The target is a DUF1987 domain-containing protein from a Bacteroidales bacterium.

Target sequence: MEHIVSAGNMKTPWVNLDPEKGLIELGGRSIPENTESVYRPLIEWLEEYIAAPKDTTTVRVDFEYFNSSSAKYLIRFLEYFTNIRDNGKEVIINWYYDDDELLEYGEDFQDVLEMKFNFFPAKEFKKF

Starting nanobody, numbered sequentially along the chain: QVQLQESGGGLVQAGGSLRLSCAGSGRTDSINRMAWFRQAPGKEREFVSSISWSSGRTVYRDSVKGRFTIARDNAANAVYLQMNSLKPEDTAVYYCAAIVDYVPYGYWGQGTQVTVSS

Predicted complex (target, then binder):
């Protein structure tokens, strides 16, 4: 499997999908003009990863902002980790938030997926 | 909704070949990936092979690589597993499964028995 790395931009998330470490990270901003074209390759990568996942898979979700169309794909992306857990492998989901709206999204996704997330306030803000 | 039906299982001597088929019906326009899994008696179900519906990219379990070939026919909504150089340890019930509308393996066939005798 390939290791996918993307820096993202003002409209698309940064991504690090490392199959050798079982490390799945994404964040930044997600307001793409074509949401499916951004998320479909990531979900296809997960389709292959879940066939033979590492004993521990660590997920970092670290968004500044995402729109409602991205939220639809993000929950589908996260649902793949319930498949890993259901097959007896460990999954750790770390959800970072810098405001109450992002925290609420994480709590809602945790409830819908029936899966434990760890919640972290985002990195300390630089004073302006 | 998607329905999946396997066929082509049977009894074969070691070193022989079988070809499994899985036909999909219903709302097949949202298929992302089709896969074969297998389960031997007393063992956990295990992944065998998958193929992406859009790209045709394939994945194989290491123990079947080079012996098994997965193929798709998008027009027929079907996937095939050509199994060559069969070994007794390949004996299992083989299941077809699908990822549809980004839901991981929500649809399964009934399974087809493959028995490889020495």
């Amino acid at each position: 499997m390939e290791h996918i790395v993307s820096a993202g931009n003002m409209k698309t998330p940064w991504v690090n999908l490392d199959p050798e470490k079982g490390l799945i990270e994404l964040g930044g901003r997600s307001i793409p003009e074509n949401t499916e074209s951004v998320y479909r390759p990531l979900i296809e990568w997960l389709e292959e990863y879940i066939a033979a996942p590492k004993d521990t898979t660590t997920v970092r979700v670290d968004f500044e902002y995402f729109n409602s169309s991205s939220a639809k794909y993000l929950i589908r992306f996260l649902e793949y980790f319930t498949n890993i857990r259901d097959n007896g492998k460990e999954v750790i989901i770390n959800w970072y938030y810098d405001d109450d709206e992002l925290l609420e999204y994480g709590e809602d996704f945790q409830d819908v997926l029936e899966m434990k997330f760890n919640f972290f306030p985002a990195k300390e803000f630089k004073k302006f | 909704q998607v329905q999946l039906q396997e066929s082509g299982g049977g009894l074969v001597q070691a070193g022989g070949s079988l070809r499994l088929s899985c036909a999909g019906s219903g709302r097949t326009d949202s298929i992302n990936r089709m896969a074969w899994f297998r389960q031997a008696p007393g063992k956990e179900r295990e992944f065998v092979s998958s193929i992406s519906w859009s790209s045709g990219r394939t994945v194989y379990r290491d123990s079947v690589k080079g012996r098994f070939t997965i193929a798709r026919d998008n027009a027929a909504n079907a996937v095939y597993l050509q199994m060559n150089s069969l070994k007794p340890e390949d004996t299992a019930v083989y299941y077809c499964a699908a990822i549809v509308d980004y839901v991981p393996y929500g649809y399964w066939g009934q399974g087809t028995q493959v028995t490889v005798s020495s």

All structures and outcomes here are computed rather than measured, so each verdict on binding is a prediction from a modeled interface.

## Variant 1: Y102G

We begin in the binder's CDR3 loop with Y102G, which scores above the starting design. Tyr102 lies against the target's Ile43, Tyr73 and Arg76, whereas glycine only grazes Glu79 and Tyr80. Lost contacts hardly explain a gain, though glycine may let the loop settle more comfortably. This variant becomes the parent, the design we build on.

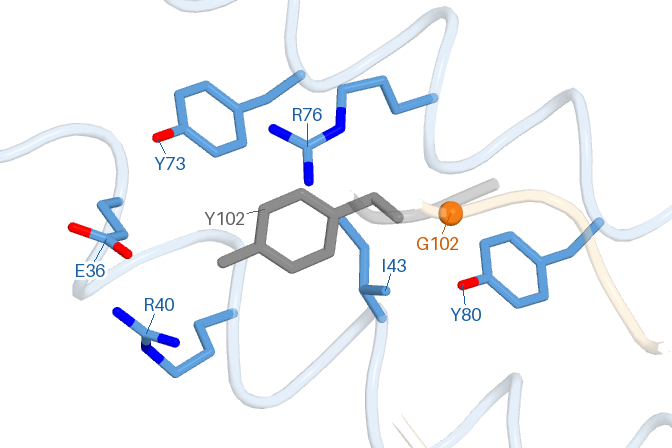
Y102G, with the old side chain in gray, the new residue in orange and target residues including Ile43, Tyr73 and Arg76 in blue. Each close-up shows one of several predicted models, with close polar atoms joined by dashes; the text follows the consensus of the predictions, so the two can differ.

## Variant 2: V100I

V100I, also in CDR3, is expected to help. Neither valine nor the slightly larger isoleucine keeps a lasting contact with the target, so the benefit may come through the loop's own packing. We carry the edit forward, and the parent is now Y102G+V100I.

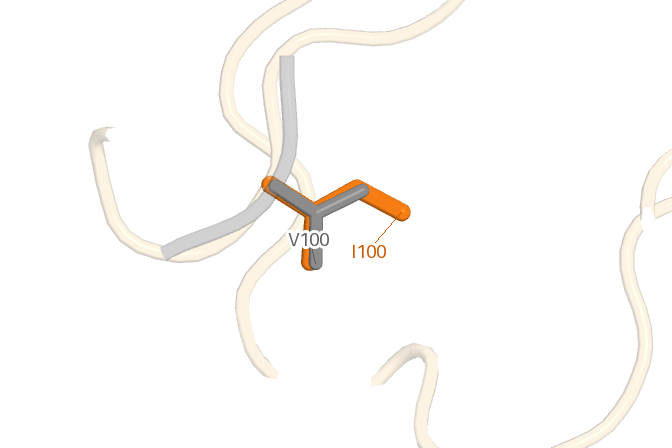
V100I, with no target residue near enough to show.

## Variant 3: I99V

Next door, I99V gives a poorer predicted binder. The parent's Ile99 rests on the target's Glu47 and Tyr80, while valine, one carbon smaller, reaches only Glu47. The binder's Tyr105 gains a hydrogen bond to the backbone of Glu47, but that apparently cannot make up for losing the aromatic contact. We keep isoleucine.

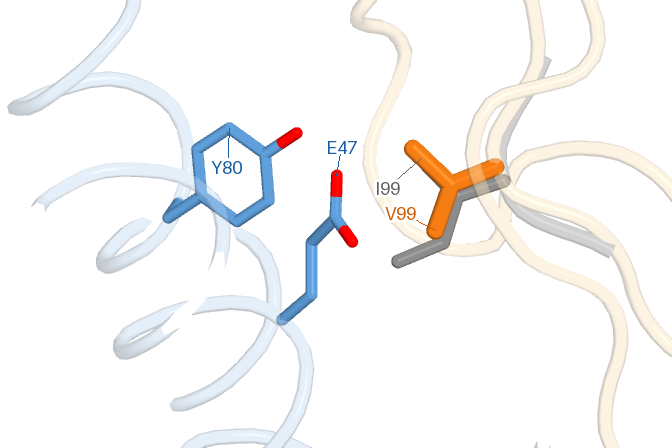
I99V beside the target's Glu47 and Tyr80.

## Variant 4: R33L

Over in CDR1, R33L scores far below the parent. Arg33 lies along the target's Glu47 and forms salt bridges with both Glu47 and Glu48. With leucine, the model cannot place the binder reliably, plausibly because a short, neutral side chain offers those acids no partner.

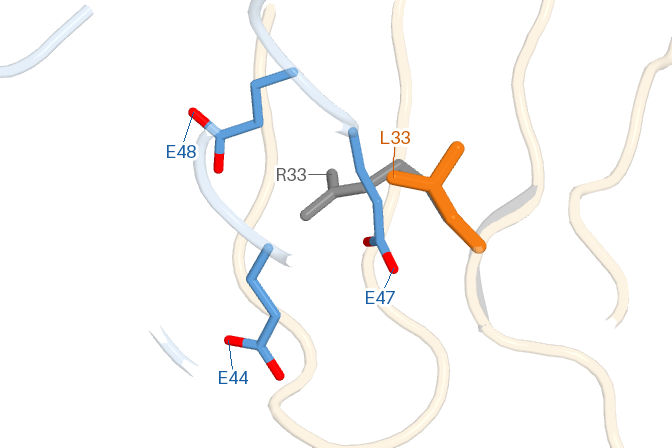
R33L overlaid on the parent's pose, near target Glu44, Glu47 and Glu48.

## Variant 5: I99L

Back in CDR3, I99L is much less likely to bind, by the model. Isoleucine's fit against target Glu47 and Tyr80 gives way to an uncertain binding arrangement. Notice that leucine has the same size and branches one carbon farther out, which suggests that shape matters here as well as hydrophobicity.

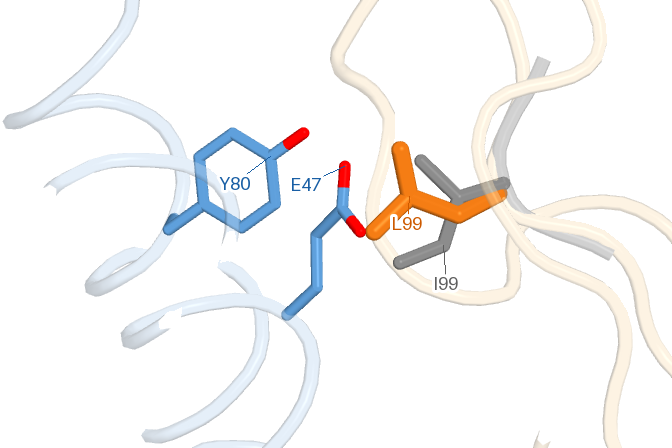
I99L set on the parent's pose, beside target Glu47 and Tyr80.

## Variant 6: P104R

P104R is expected to hurt badly. In the parent's CDR3, Pro104 nestles against target Tyr80 and Asn83, and its backbone hydrogen-bonds to Asn83. The arginine variant has no dependable placement. Proline's ring restricts the backbone, so a long, flexible replacement may cost both the packing and the loop's shape.

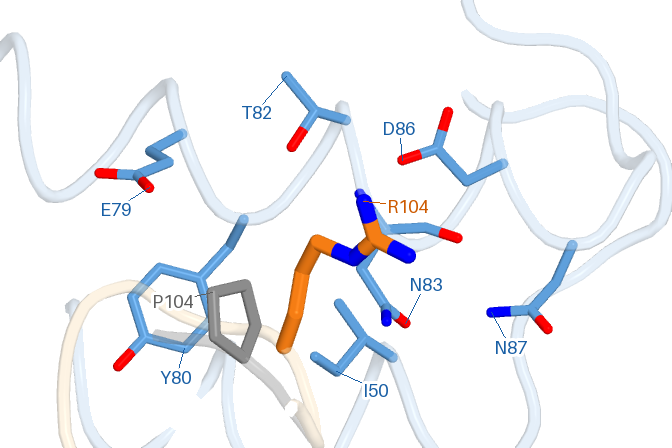
P104R superimposed on the parent's pose, with target residues including Glu79, Tyr80 and Asn83.

## Variant 7: I99R

With I99R we get a far poorer predicted binder. You might expect arginine to pair with the target's Glu47, but no convincing complex emerges. Isoleucine touches Tyr80 as well as Glu47, and this spot seems to suit compact nonpolar packing more than added charge.

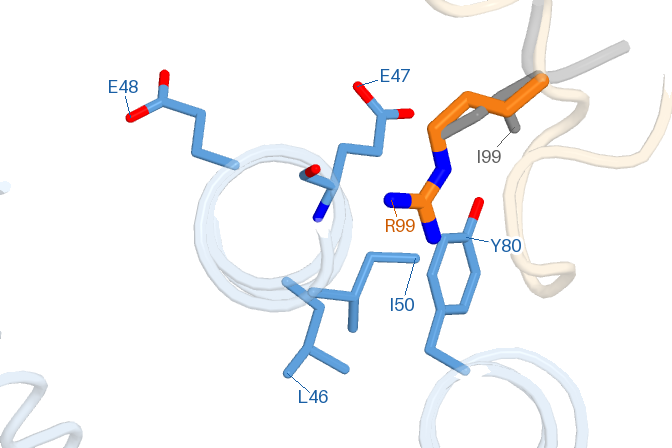
I99R on the parent's pose, with target residues including Glu47, Glu48 and Tyr80.

## Variant 8: G106D

Farther along CDR3, G106D scores far below the parent. Neither glycine nor aspartate touches the target consistently, so the contacts leave this unexplained. The loop may need glycine's backbone freedom, or an extra negative charge may be unwelcome opposite an acidic surface.

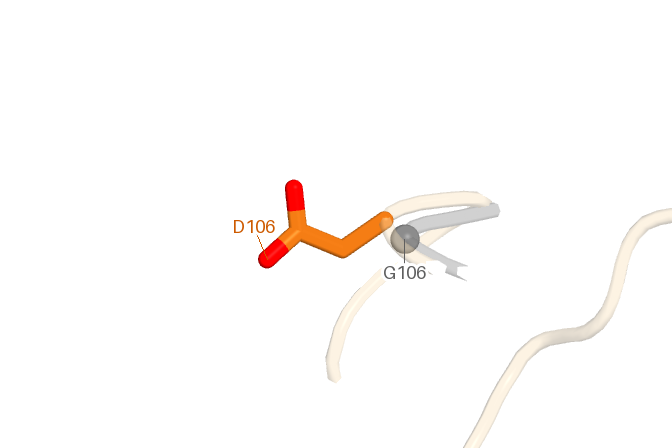
G106D, with no target residue within drawing range.

## Variant 9: R57N

Turning to CDR2, the model rates R57N less likely to bind. Arg57 leans on the target's Glu48 and forms a salt bridge with it. Asparagine, shorter and uncharged, holds no regular contact, and that lost pairing probably accounts for the drop.

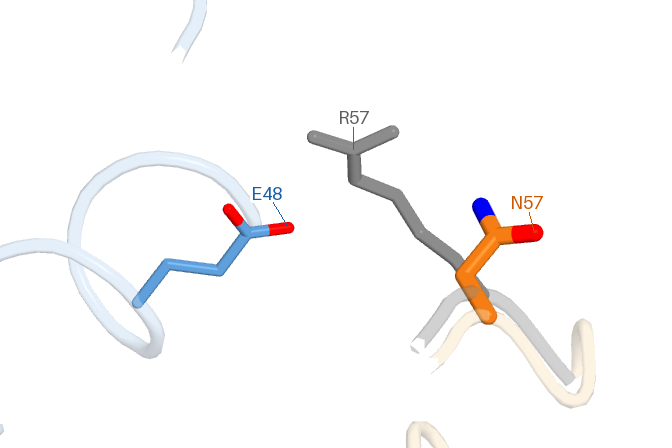
R57N next to the target's Glu48.

## Variant 10: R33H

R33H makes a much poorer predicted binder. Where arginine bridges target Glu47 and Glu48, histidine leaves the binder's position unresolved. It is polar, but shorter and mostly uncharged at neutral pH. Taken with the leucine result, this points to a need for reach and positive charge.

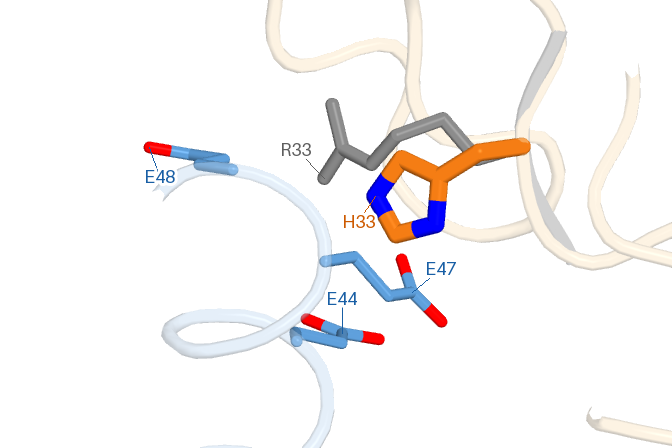
R33H laid over the parent's pose, near target Glu44, Glu47 and Glu48.

## Variant 11: G102R

G102R is expected to hurt. The parent's glycine just brushes target Glu79 and Tyr80. Arginine gains packing against target Ile43 but brings its positive charge close to target Arg76, and repulsion may outweigh the new contact. Glycine, favored over both tyrosine and arginine, stays.

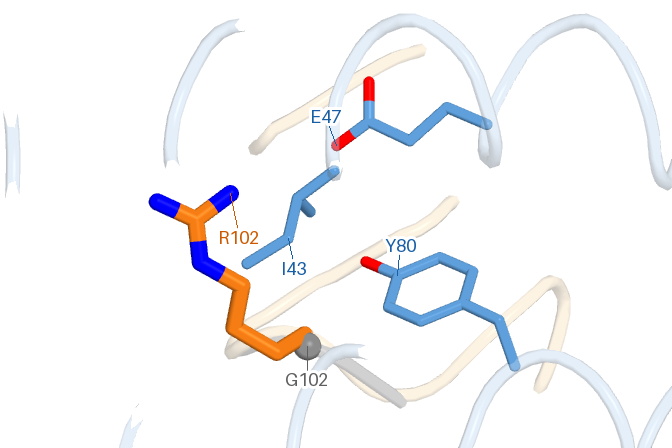
G102R among the target's Ile43, Glu47 and Tyr80.

## Variant 12: N32L

In CDR1, N32L is far less likely to bind, by the model. Asn32 makes only glancing contact with target Glu47, yet the leucine variant finds no clear docking position. So light a contact explains little; perhaps asparagine supports the loop that presents the binder's Arg33.

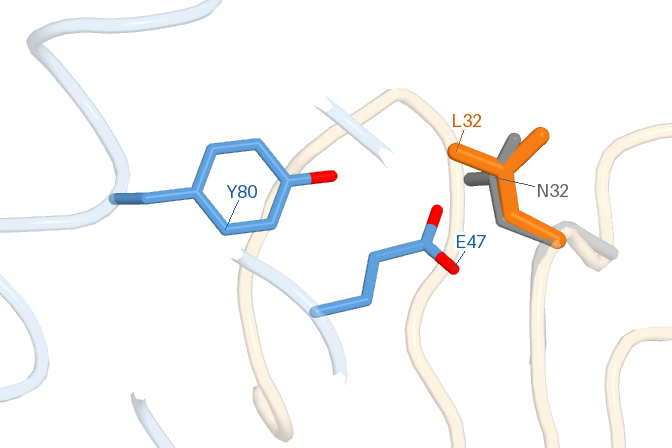
N32L mapped onto the parent's pose, beside target Glu47 and Tyr80.

## Variant 13: N32R

At the same position, N32R scores far below the parent. Asparagine's light touch on target Glu47 is not traded for any credible salt bridge, because the whole complex becomes uncertain. A nearby acid is apparently not enough to make arginine fit.

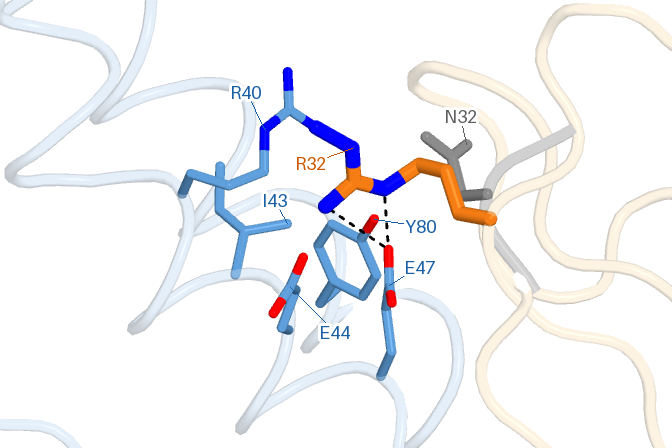
N32R with target residues including Arg40, Glu44 and Glu47.

## Variant 14: N32Y

N32Y is expected to hurt severely. With an aromatic ring replacing the small amide near target Glu47, the model settles on no trustworthy arrangement. Aliphatic, charged and aromatic replacements all fare badly, suggesting that asparagine's particular size and polarity matter.

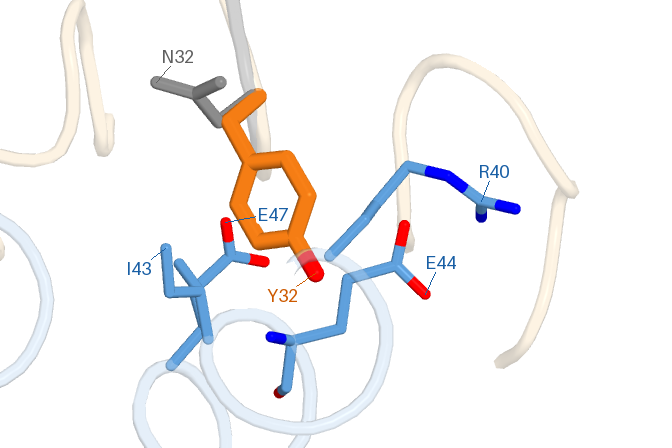
N32Y overlaid on the parent's pose, near target Arg40, Ile43, Glu44 and Glu47.

## Variant 15: Y105L

The CDR3 edit Y105L yields a far poorer predicted binder. Tyr105 covers the target's Ile50 and Ala51, a small nonpolar patch on a helix. With leucine, the binder's placement is in doubt. Although hydrophobic, leucine may lack the breadth and reach of the ring.

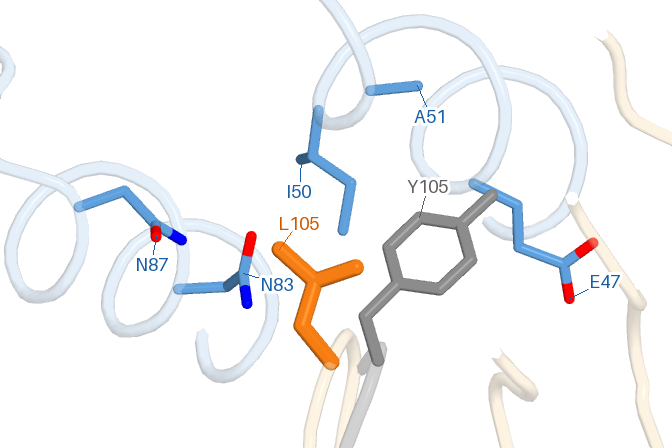
Y105L on the parent's pose, with target residues including Ile50 and Ala51.

## Variant 16: P104Q

By the model, P104Q is much less likely to bind. Proline's contacts with target Tyr80 and Asn83 give way to a poorly defined complex. Since neutral glutamine shares arginine's fate, the loss of proline is a likelier cause than charge.

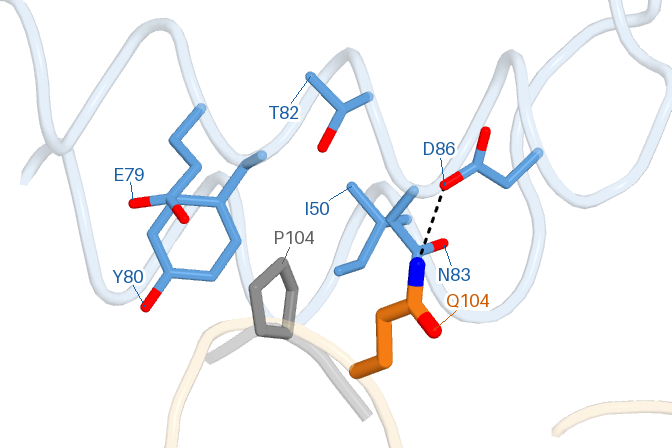
P104Q amid target residues including Glu79, Tyr80 and Asn83.

## Variant 17: R57Y

R57Y scores far below the parent. Tyrosine cannot reproduce arginine's salt bridge to target Glu48, and no reliable binding geometry appears. Asparagine also removes the charge but costs less, so the rigid, bulky ring may add a problem of fit.

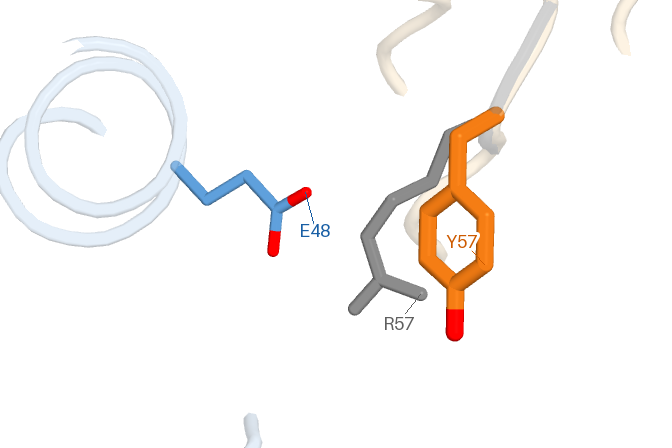
R57Y superimposed on the parent's pose, beside target Glu48.

## The final design

The best design overall is Y102G+V100I, a far better predicted binder than the start, with a confidently modeled interface.

Final sequence: QVQLQESGGGLVQAGGSLRLSCAGSGRTDSINRMAWFRQAPGKEREFVSSISWSSGRTVYRDSVKGRFTIARDNAANAVYLQMNSLKPEDTAVYYCAAIIDGVPYGYWGQGTQVTVSS

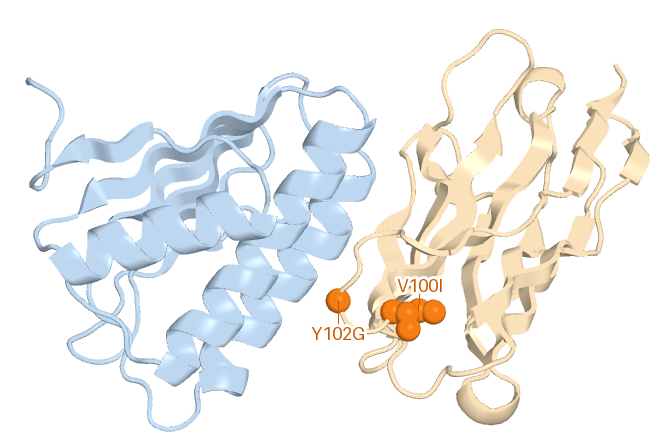
The final complex, with the target in pale blue, the binder in pale orange and Y102G+V100I marked by orange spheres.

## What this target wants

The predictions favor long, positive side chains facing the target's acidic helix: binder Arg33 pairs with Glu47 and Glu48, and binder Arg57 with Glu48.

Around those charges, they favor closely fitted packing. The binder's beta-branched Ile99 meets target Glu47 and Tyr80. Its rigid Pro104 meets Tyr80 and Asn83, adding a backbone hydrogen bond to the latter, and its aromatic Tyr105 covers Ile50 and Ala51. The binder's framework residues Phe37 and Phe47 also touch target Ala51, and its Val59 in CDR2 touches Glu48, though no variant tests these three.

Where the binder makes little contact, the model still prefers Asn32, Ile100, Gly102 and Gly106. It steers us away from removing either bridging arginine, swapping Ile99 even for a close relative, replacing the rings at 104 and 105, adding bulk at 32 or 102, and putting aspartate at 106. Nor does it reward positive charge just anywhere: despite the target's acidic surface, every newly introduced arginine scores below its parent.